Interviewer: What chemical problem does this site pose?

Designer: The target is acyl carrier protein from Streptomyces, a small protein that carries growing acyl chains. The face in question sets greasy leucines beside acidic side chains, with polar residues between them. A binder has to cover the leucines without stranding its own charges, and still offer the acids and polar groups suitable partners. Everything here, structures and rankings alike, is a model's prediction; no experiment has tested it.

Interviewer: Here are the sequences. The binder is an antibody Fv, and residues are numbered sequentially along each chain.

Target: MAVLSDELVECLIQGLGVPPDTIAPDATFEDLGLDSLALLELTVIYQEKTGYEPTGITPQSTLLEASTALQAHDDPAGAAPPLAKGTP

Starting VH and VL: VH: EVQLVESGGGVVQPGRSLRLSCAASGFTFSDYVMHWVRQAPGKGPEWVAVIFTGGSNTHSADSVKGRFTISRDNSFNTLYLQMNSLGPEDTAVYYCARNGYDERREKYSEGFDFWGQGTLVTVSS VL: QSVLTQPPSVSGAPGQRVTISCTGSSSNIGSFFSVHWYQQLPGRAPKLLIFDDDERPSGVPDRFSGSKSGTSASLAITGLQTEDEAYYYCQSLDLSLKAAVFGGGTKVTVL

This is the structural model for those sequences.
């Protein structure tokens, strides 16, 4: 079962001020009211927090899709499949 | 009428500091994302830094990170750039620029819709 | 080196059409960001000419137009006039640099 990235959610809430009750796996960044400039800011915040270059973040991405892409990219070196947090 | 007026430029020696100001009028300053952009003689513009409406989120170009600090005072409609450890590579006209807002989409655009006339900073021995 | 690549100059006679290219990459123009164009007259600040790829601010004549395809953008000036002699810059956001990036500029000369 796929799960949201804790790091991404923290960046959204603490870094951009997104209301926690709007966070849902099937919400898009556009649904949260984030424009392209806010997404650029999100990439800055995420990289400062994690050290990884974010990928897969677009206005039309759901939070779950972005979480999956970020987890796969951030640790590609043969860890368990990155399709869900807490992989089998 | 939107106006942005920069001040505080001048000639300084390497290693010194300057603080630039930008006085804003003709719009609700606190509603706008603001930028500093610089232009070295004979070159294109170079983005320097951004500050968001609340004043707590900022980001700077790698070339100035750790040396320059953007800030704003929404009660005085003023944008600032604190420039420390200046070197010859920082010689440029410094512009205050407003991030455009797309009223039709009710979202910020990505372009700079108003620029000040600039203030010249020269770093020279 | 500017992140966005523009030709250093283009020229045309009055009444002609000129185009200015702006070539970027997948991290800027080729991403989900728009391209913006600025006109800069000598001794003056840049002025927004085209925003969001192809939109004109109020007061900009319709002989200025923009387009974007793939990782590149183009500014076209039709009916070239002597007052169009200026520098023109393209601009986008860039995900990799986490910054706004500009072209090096194109001088338009009216012959």
């Amino acid at each position: 079962m796929a799960v949201l990235s804790d790091e991404l959610v923290e960046c959204l809430i603490q870094g951009l001020g997104v209301p926690p009750d709007t966070i849902a796996p099937d919400a898009t960044f556009e649904d949260l009211g984030l424009d392209s400039l806010a997404l650029l800011e999100l990439t800055v915040i995420y990289q400062e927090k994690t050290g990884y270059e974010p990928t897969g973040i677009t206005p039309q991405s759901t939070l779950l899709e972005a979480s999956t892409a970020l987890q796969a990219h951030d640790d590609p070196a043969g860890a368990a499949p990155p399709l869900a947090k807490g992989t089998p | 009428e939107v106006q942005l007026v920069e001040s505080g430029g001048g000639v300084v020696q390497p290693g010194r500091s300057l603080r630039l100001s930008c006085a804003a009028s003709g719009f609700t300053f606190s509603d706008y994302v603001m930028h500093w952009v610089r232009q070295a003689p004979g070159k294109g513009p170079e983005w320097v830094a951004v500050i968001f409406t609340g004043g707590s989120n900022t980001h700077s170009a790698d070339s100035v990170k750790g040396r320059f600090t953007i800030s704003r005072d929404n009660s005085f409609n003023t944008l600032y750039l604190q420039m420390n450890s200046l070197g010859p590579e920082d010689t440029a006209v410094y512009y205050c620029a407003r991030n455009g807002y797309d009223e039709r989409r009710e979202k910020y655009s990505e372009g700079f819709d108003f620029w000040g006339q600039g203030t010249l900073v020269t770093v020279s021995s | 080196q500017s992140v966005l690549t523009q030709p250093p100059s283009v020229s045309g006679a009055p009444g002609q059409r000129v185009t200015i290219s702006c070539t970027g990459s997948s991290s800027n123009i080729g991403s989900f960001f728009s391209v913006h164009w600025y006109q800069q007259l000598p001794g003056r600040a840049p002025k927004l000419l085209i925003f969001d790829d192809d939109e004109r601010p109020s007061g900009v004549p319709d002989r200025f137009s923009g387009s974007k395809s793939g990782t590149s953008a183009s500014l076209a000036i039709t009916g070239l006039q002597t007052e169009d002699e200026a520098y023109y810059y393209c601009q986008s956001l860039d995900l990799s640099l986490k910054a706004a990036v500009f072209g090096g500029g194109t001088k338009v000369t009216v012959l």

Designer: That pair is the first parent sequence, and a candidate replaces the parent only if it ranks better. In the starting model, VH F52 lies against target L37 and E41, while VH N57 hydrogen-bonds to E41. VL F32 covers target S36, L39, T58 and P59, VL L93 sits on L37 and L40, and VL K98 pairs with the acid E53.

Interviewer: The first candidate is VH N99->K/VL L95->V, in CDR-H3 and CDR-L3. How does it fare?

Designer: It ranks far worse. In the parent, N99 grazes target L37, and L95 brushes L40, T43 and E53. The variant's predicted pose is too uncertain to read new contacts from. Lysine's charge is probably a poor match for greasy L37, but the two changes can't be separated.

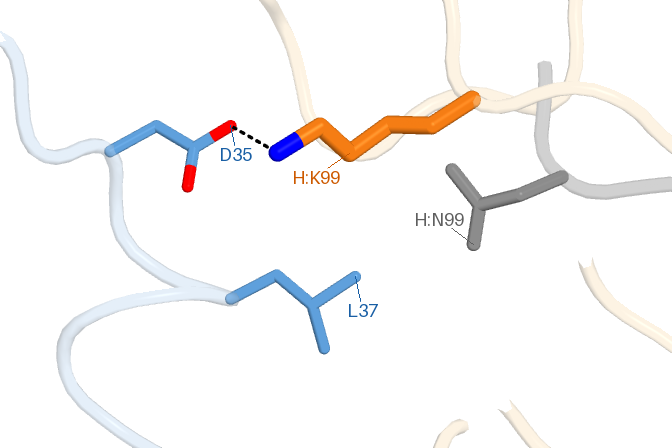
Close-up of VH N99->K, with the old side chain in gray, the new one in orange and target D35 and L37 in blue. These views use one predicted model apiece and draw its polar contacts as dashes; the text counts only contacts that most of the models share.

Interviewer: Next is VL F32->L/L93->R, in CDR-L1 and CDR-L3.

Designer: A large predicted loss. F32 had covered S36, L39, T58 and P59 on the target, and L93 had packed against L37 and L40. Again, no reliable pose shows what replaces them. Arginine's charge likely suits that leucine pair badly, though F32->L may share the blame.

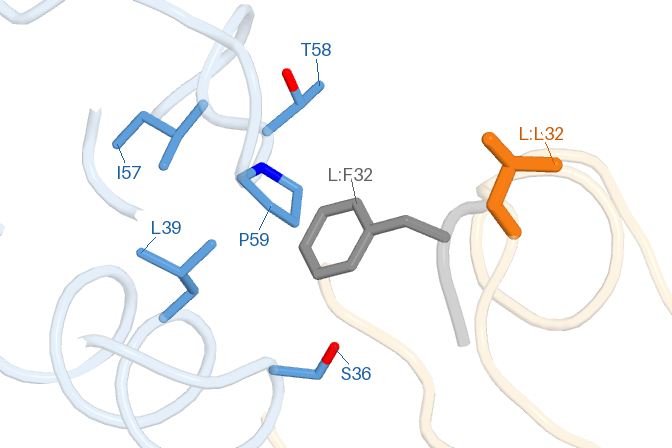
Close-up of VL F32->L laid onto the parent's pose, with target S36, L39, I57, T58 and P59.

Interviewer: Then VH G100->L alone, in CDR-H3.

Designer: This one ranks better and becomes the parent. Oddly, neither the glycine nor the leucine makes a steady contact with the target, and VH E110 even loses its packing on target S36. The contacts don't explain the gain.

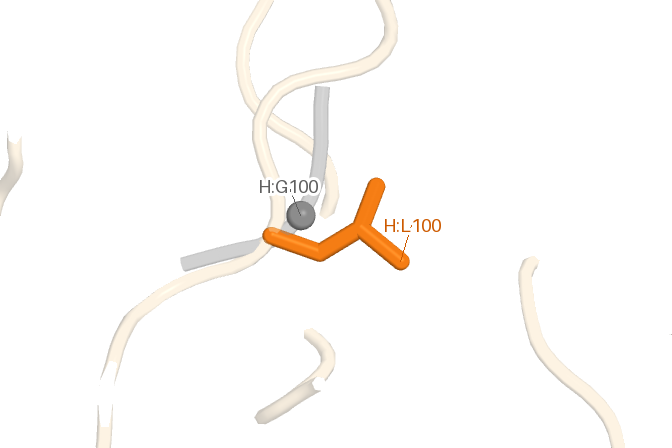
Close-up of VH G100->L, where no target residue is close enough to be drawn.

Interviewer: The next candidate combines VH F52->N/N57->A/Y108->W with VL L95->I.

Designer: It is predicted to be strongly harmful. In the parent, F52 packs on target L37 and E41. N57 hydrogen-bonds to E41 and to the backbone of G15, and Y108 packs on L37 while its own backbone bonds to D35. L95 only skims T43, E53 and I57. The new pose can't be trusted. Alanine has no side-chain hydrogen bond to offer, which may account for part of the loss; the shares are unknown.

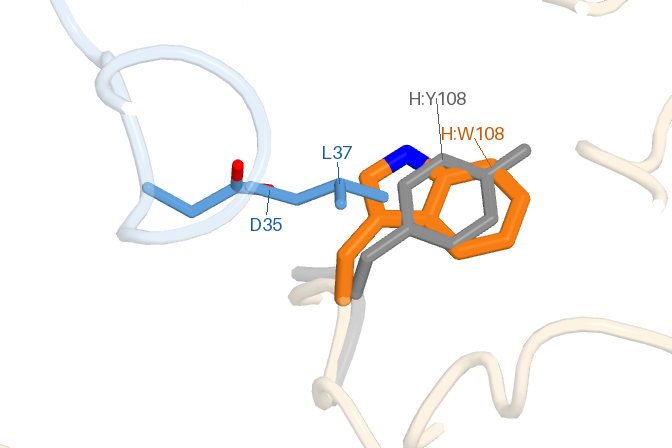
Close-up of VH Y108->W laid onto the parent's pose, with target D35 and L37.

Interviewer: What about VH N99->Y/VL L93->N?

Designer: Far worse than the parent. Y99 does pack on target L37, where N99 only grazed it, but N93 merely touches L40, where L93 had packed. F52 gains L40, and E110 gains a hydrogen bond to the backbone of L37. Against that, N57 loses the G15 backbone, K107 loses its packing on D35, and Y108's backbone bond to D35 goes. Polar asparagine is probably a weak partner for L40.

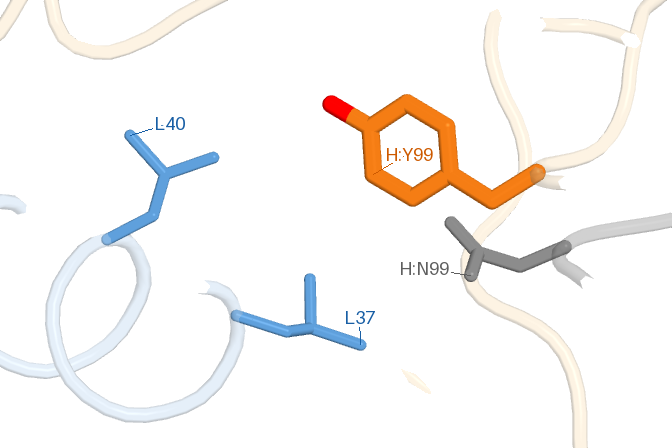
Close-up of VH N99->Y, with target L37 and L40.

Interviewer: Now VH G55->Y/T58->H/R104->E with VL S96->H.

Designer: A predicted gain, so this becomes the parent. Y55 packs on target G17, which G55 did not reach. H96 hydrogen-bonds to E53 and packs on it, where S96 barely made contact. H58 still touches E48 lightly but no longer V44, and position 104 is free of steady contacts before and after. VL K98 gives up its salt bridge with E53. Histidine can hydrogen-bond to an acid, so H96 may make up for that, but the credit can't be divided among the four.

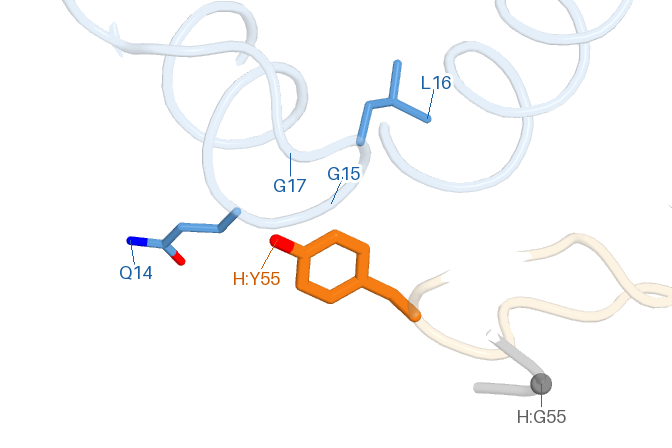
Close-up of VH G55->Y, with the old binder laid onto the new pose and target Q14, G15, L16 and G17.

Interviewer: Next, VL F33->I by itself, in CDR-L1.

Designer: It ranks far worse, and here the loss belongs to one change. F33 packs on target S36; I33 holds nothing steadily. F52 picks up L40, but N57 loses its bond to the G15 backbone and H96 its bond to E53. Those losses fit a weaker predicted interface, though the contacts don't say why this side chain sets them off.

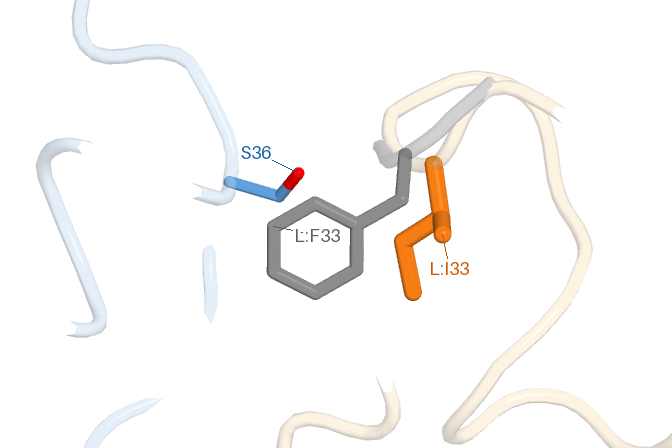
Close-up of VL F33->I, with the old binder laid onto the new pose and target S36.

Interviewer: And VH Y55->K alone, in CDR-H2?

Designer: Predicted to be harmless: it ranks about level with the parent, which stays in place. The packing of Y55 on target G17 disappears, and K55 finds no steady contact. That contact probably contributes little to the predicted binding.

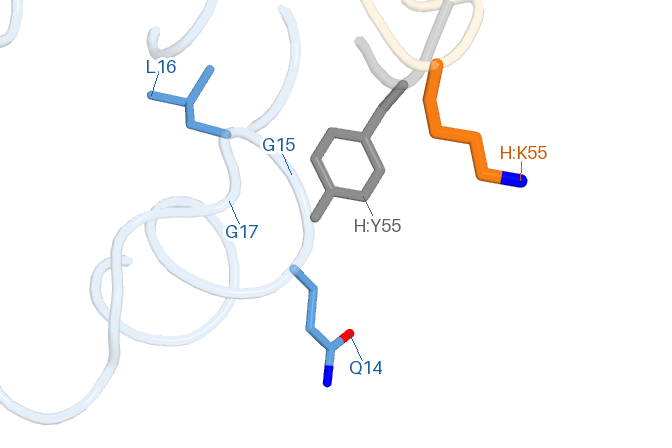
Close-up of VH Y55->K, with target Q14, G15, L16 and G17.

Interviewer: Then VH N99->S/Y108->A with VL F32->M/K98->G.

Designer: This ranks worse, and the binder shifts on the target. S99 still grazes L37, and A108 keeps both the packing on L37 and the backbone bond to D35. The light chain changes more: M32 leaves S36, L39, T58 and P59 and only touches Q60, while G98 gives up T43, V44 and the hydrogen bond to Q47 for a faint touch on L40. New packing elsewhere, such as VL L95 on L39, doesn't make up the difference. Glycine has no side chain with which to hold Q47, a likely part of the loss.

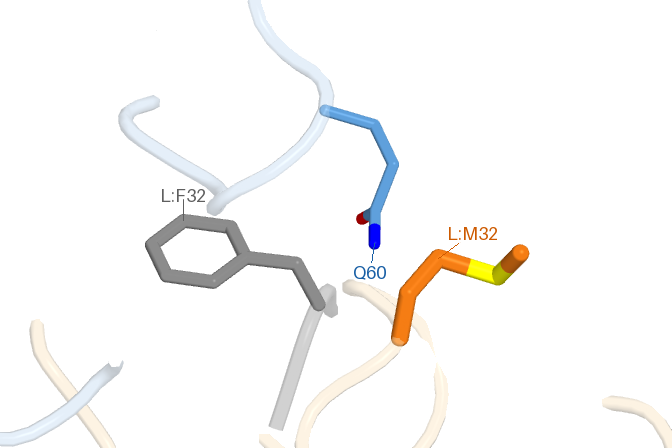
Close-up of VL F32->M, with the old binder laid onto the new pose and target Q60.

Interviewer: VH Y55->L/E110->Q is next.

Designer: A predicted loss. L55 makes no steady contact, so G17 is uncovered. Q110 keeps the hydrogen bond to target S36 that E110 made. K98 regains its salt bridge with E53, yet N57 loses its packing on E41 and I45, and K107 its packing on D35. Evidently neither the S36 bond nor the E53 salt bridge is enough to hold the ranking.

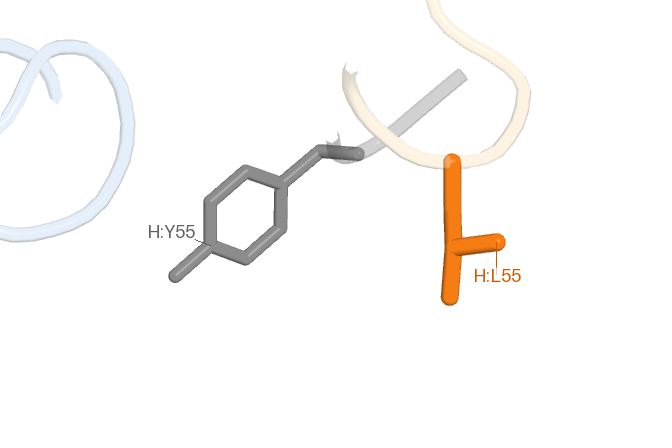
Close-up of VH Y55->L, with the old binder laid onto the new pose and no target residue close enough to be drawn.

Interviewer: How about VH N99->E/VL K98->A?

Designer: Far worse. In the parent, N99 grazes target L37, while K98 packs on T43 and V44 and hydrogen-bonds to Q47. No dependable pose emerges for the variant. Together the changes remove a positive charge and add a negative one, probably a bad trade against a target rich in acids.

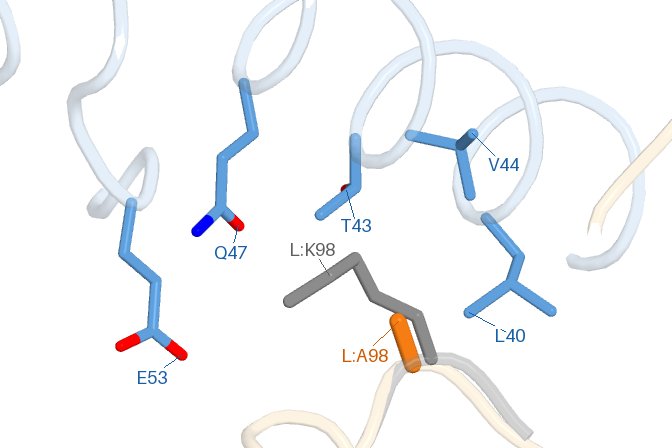
Close-up of VL K98->A laid onto the parent's pose, with target L40, T43, V44, Q47 and E53.

Interviewer: Next, VL D94->N/L95->E, both in CDR-L3.

Designer: It ranks worse. D94 barely touched target L40, and N94 has no steady contact. L95 skimmed T43 and E53; E95 skims only E53. K98 gains packing on L40 and a salt bridge with E53, without rescuing the ranking. Two like charges, E95 and E53, probably sit uneasily together.

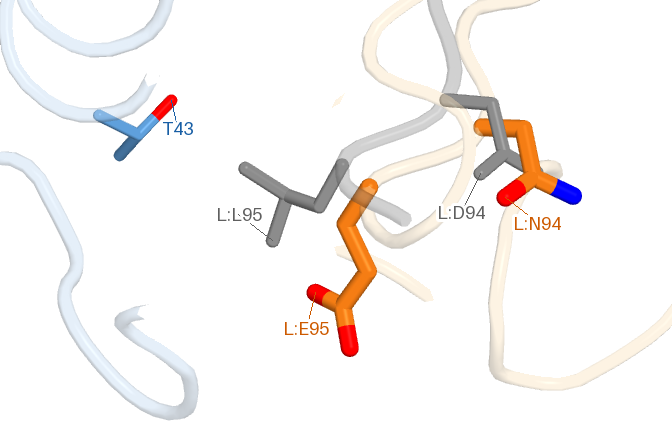
Close-up of VL L95->E and D94->N, with target T43.

Interviewer: Now VH F52->Y/Y55->T/Y108->R with VL F32->E.

Designer: Predicted to be harmful, with another shift in pose. Y52 keeps target L37 and E41 and adds a hydrogen bond to the backbone of L37. R108 still packs on L37 and swaps the backbone bond to D35 for a salt bridge. But T55 loses G17, and E32 trades S36, L39, T58 and P59 for a slight touch on Q60. N57 also loses the G15 backbone and I45. A charged glutamate is likely a poor stand-in for phenylalanine beside L39 and P59.

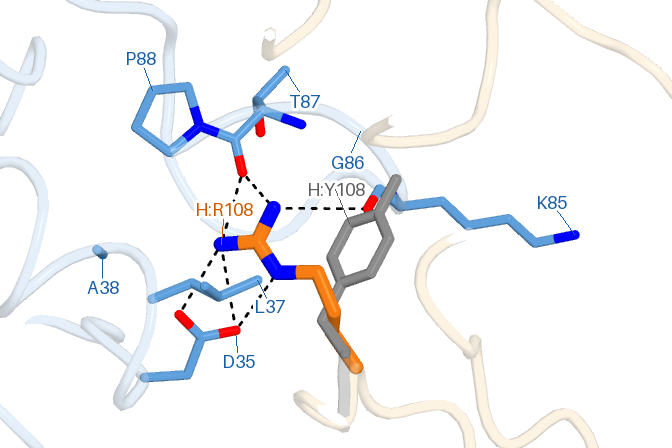
Close-up of VH Y108->R, with the old binder laid onto the new pose and target D35, L37, A38, K85, G86, T87 and P88.

Interviewer: VH N57->S, on its own?

Designer: Worse than the parent, and this is the only change. N57 hydrogen-bonds to E41 and to the backbone of G15, and packs on E41 and I45. S57 has just one hydrogen bond, to E48. F52 and VL L95 gain L40, while Y55 loses G17 and Y108's backbone loses D35. Serine is smaller, so it probably can't serve as many partners.

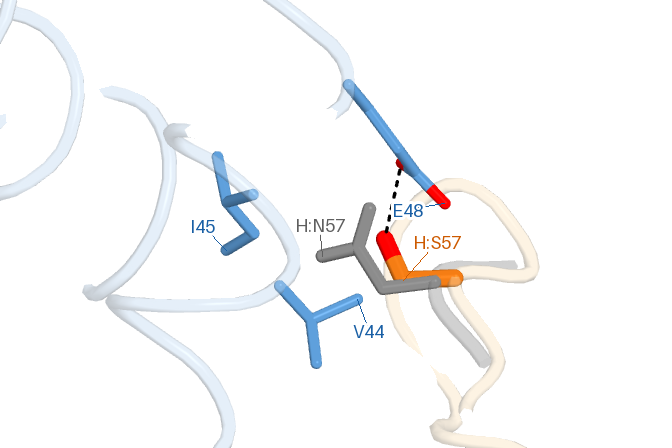
Close-up of VH N57->S, with the old binder laid onto the new pose and target V44, I45 and E48.

Interviewer: And VH S56->G/VL F33->L?

Designer: It ranks better and is carried forward. Position 56 has no steady contact either way, and L33 only brushes target S36, where F33 packed. Elsewhere, F52 gains L40, N99 now packs on L37, and E110 packs on S36. Those additions fit the predicted gain, but the contacts don't show which change brings them about.

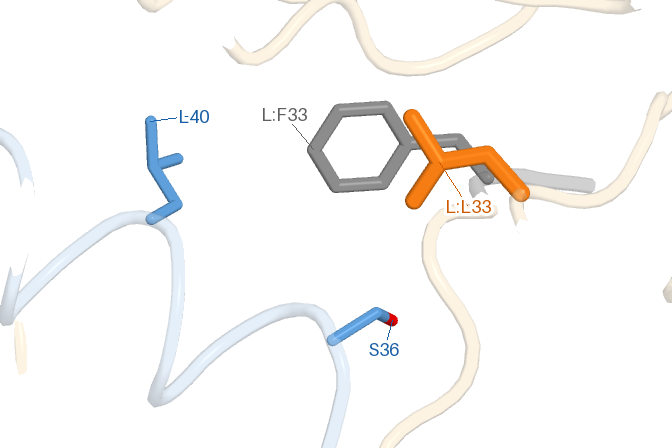
Close-up of VL F33->L, with target S36 and L40.

Interviewer: So which sequence is the overall best?

Designer: That last one. It ranks far better than the starting design, and its predicted interface is confident. It carries VH G55->Y/S56->G/T58->H/G100->L/R104->E and VL F33->L/S96->H.

Final VH and VL: VH: EVQLVESGGGVVQPGRSLRLSCAASGFTFSDYVMHWVRQAPGKGPEWVAVIFTGYGNHHSADSVKGRFTISRDNSFNTLYLQMNSLGPEDTAVYYCARNLYDEEREKYSEGFDFWGQGTLVTVSS VL: QSVLTQPPSVSGAPGQRVTISCTGSSSNIGSFLSVHWYQQLPGRAPKLLIFDDDERPSGVPDRFSGSKSGTSASLAITGLQTEDEAYYYCQSLDLHLKAAVFGGGTKVTVL

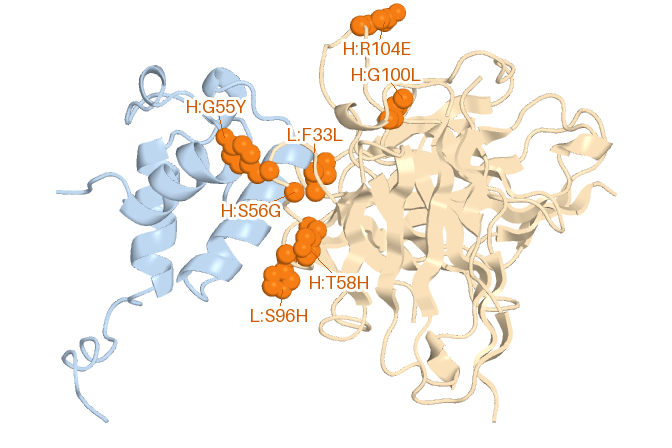
The whole final complex, with the target in pale blue, the binder in pale orange and the side chains that differ from the start as orange spheres.

Interviewer: What does this target want from a binder?

Designer: The predictions favor greasy side chains over the leucines: VH F52 on L37 and L40, VL F32 on L39, T58 and P59, and VL L93 and L95 around L40. Every replacement tried at these positions ranks worse, though always in company, so no single one is proven essential even in the model.

The clearest polar lesson is VH N57. Serine alone there is a predicted loss, so asparagine, which reaches both E41 and the G15 backbone, is worth keeping. VH N99 also looks best left alone: lysine, tyrosine, serine and glutamate all rank worse, again alongside other changes. The same caution covers VH Y108, whose backbone bond to D35 can survive even a change to alanine.

Near E53 and Q47, the predictions favor lysine at VL 98 and accept histidine at VL 96. But the K98–E53 salt bridge is no guide to ranking: it vanishes in one gain and returns in two losses.

Some positions resist simple rules. VH 55 takes tyrosine or lysine about equally well. At VL 33, isoleucine alone is strongly harmful, yet leucine paired with VH S56->G ranks better. VH G100->L helps without touching the target.

What to avoid, as far as the predictions go, is charge facing the leucines, an acid beside E53, and the loss of N57's hydrogen bonds. A new contact is no proof of a better design, since several losing candidates gain some too.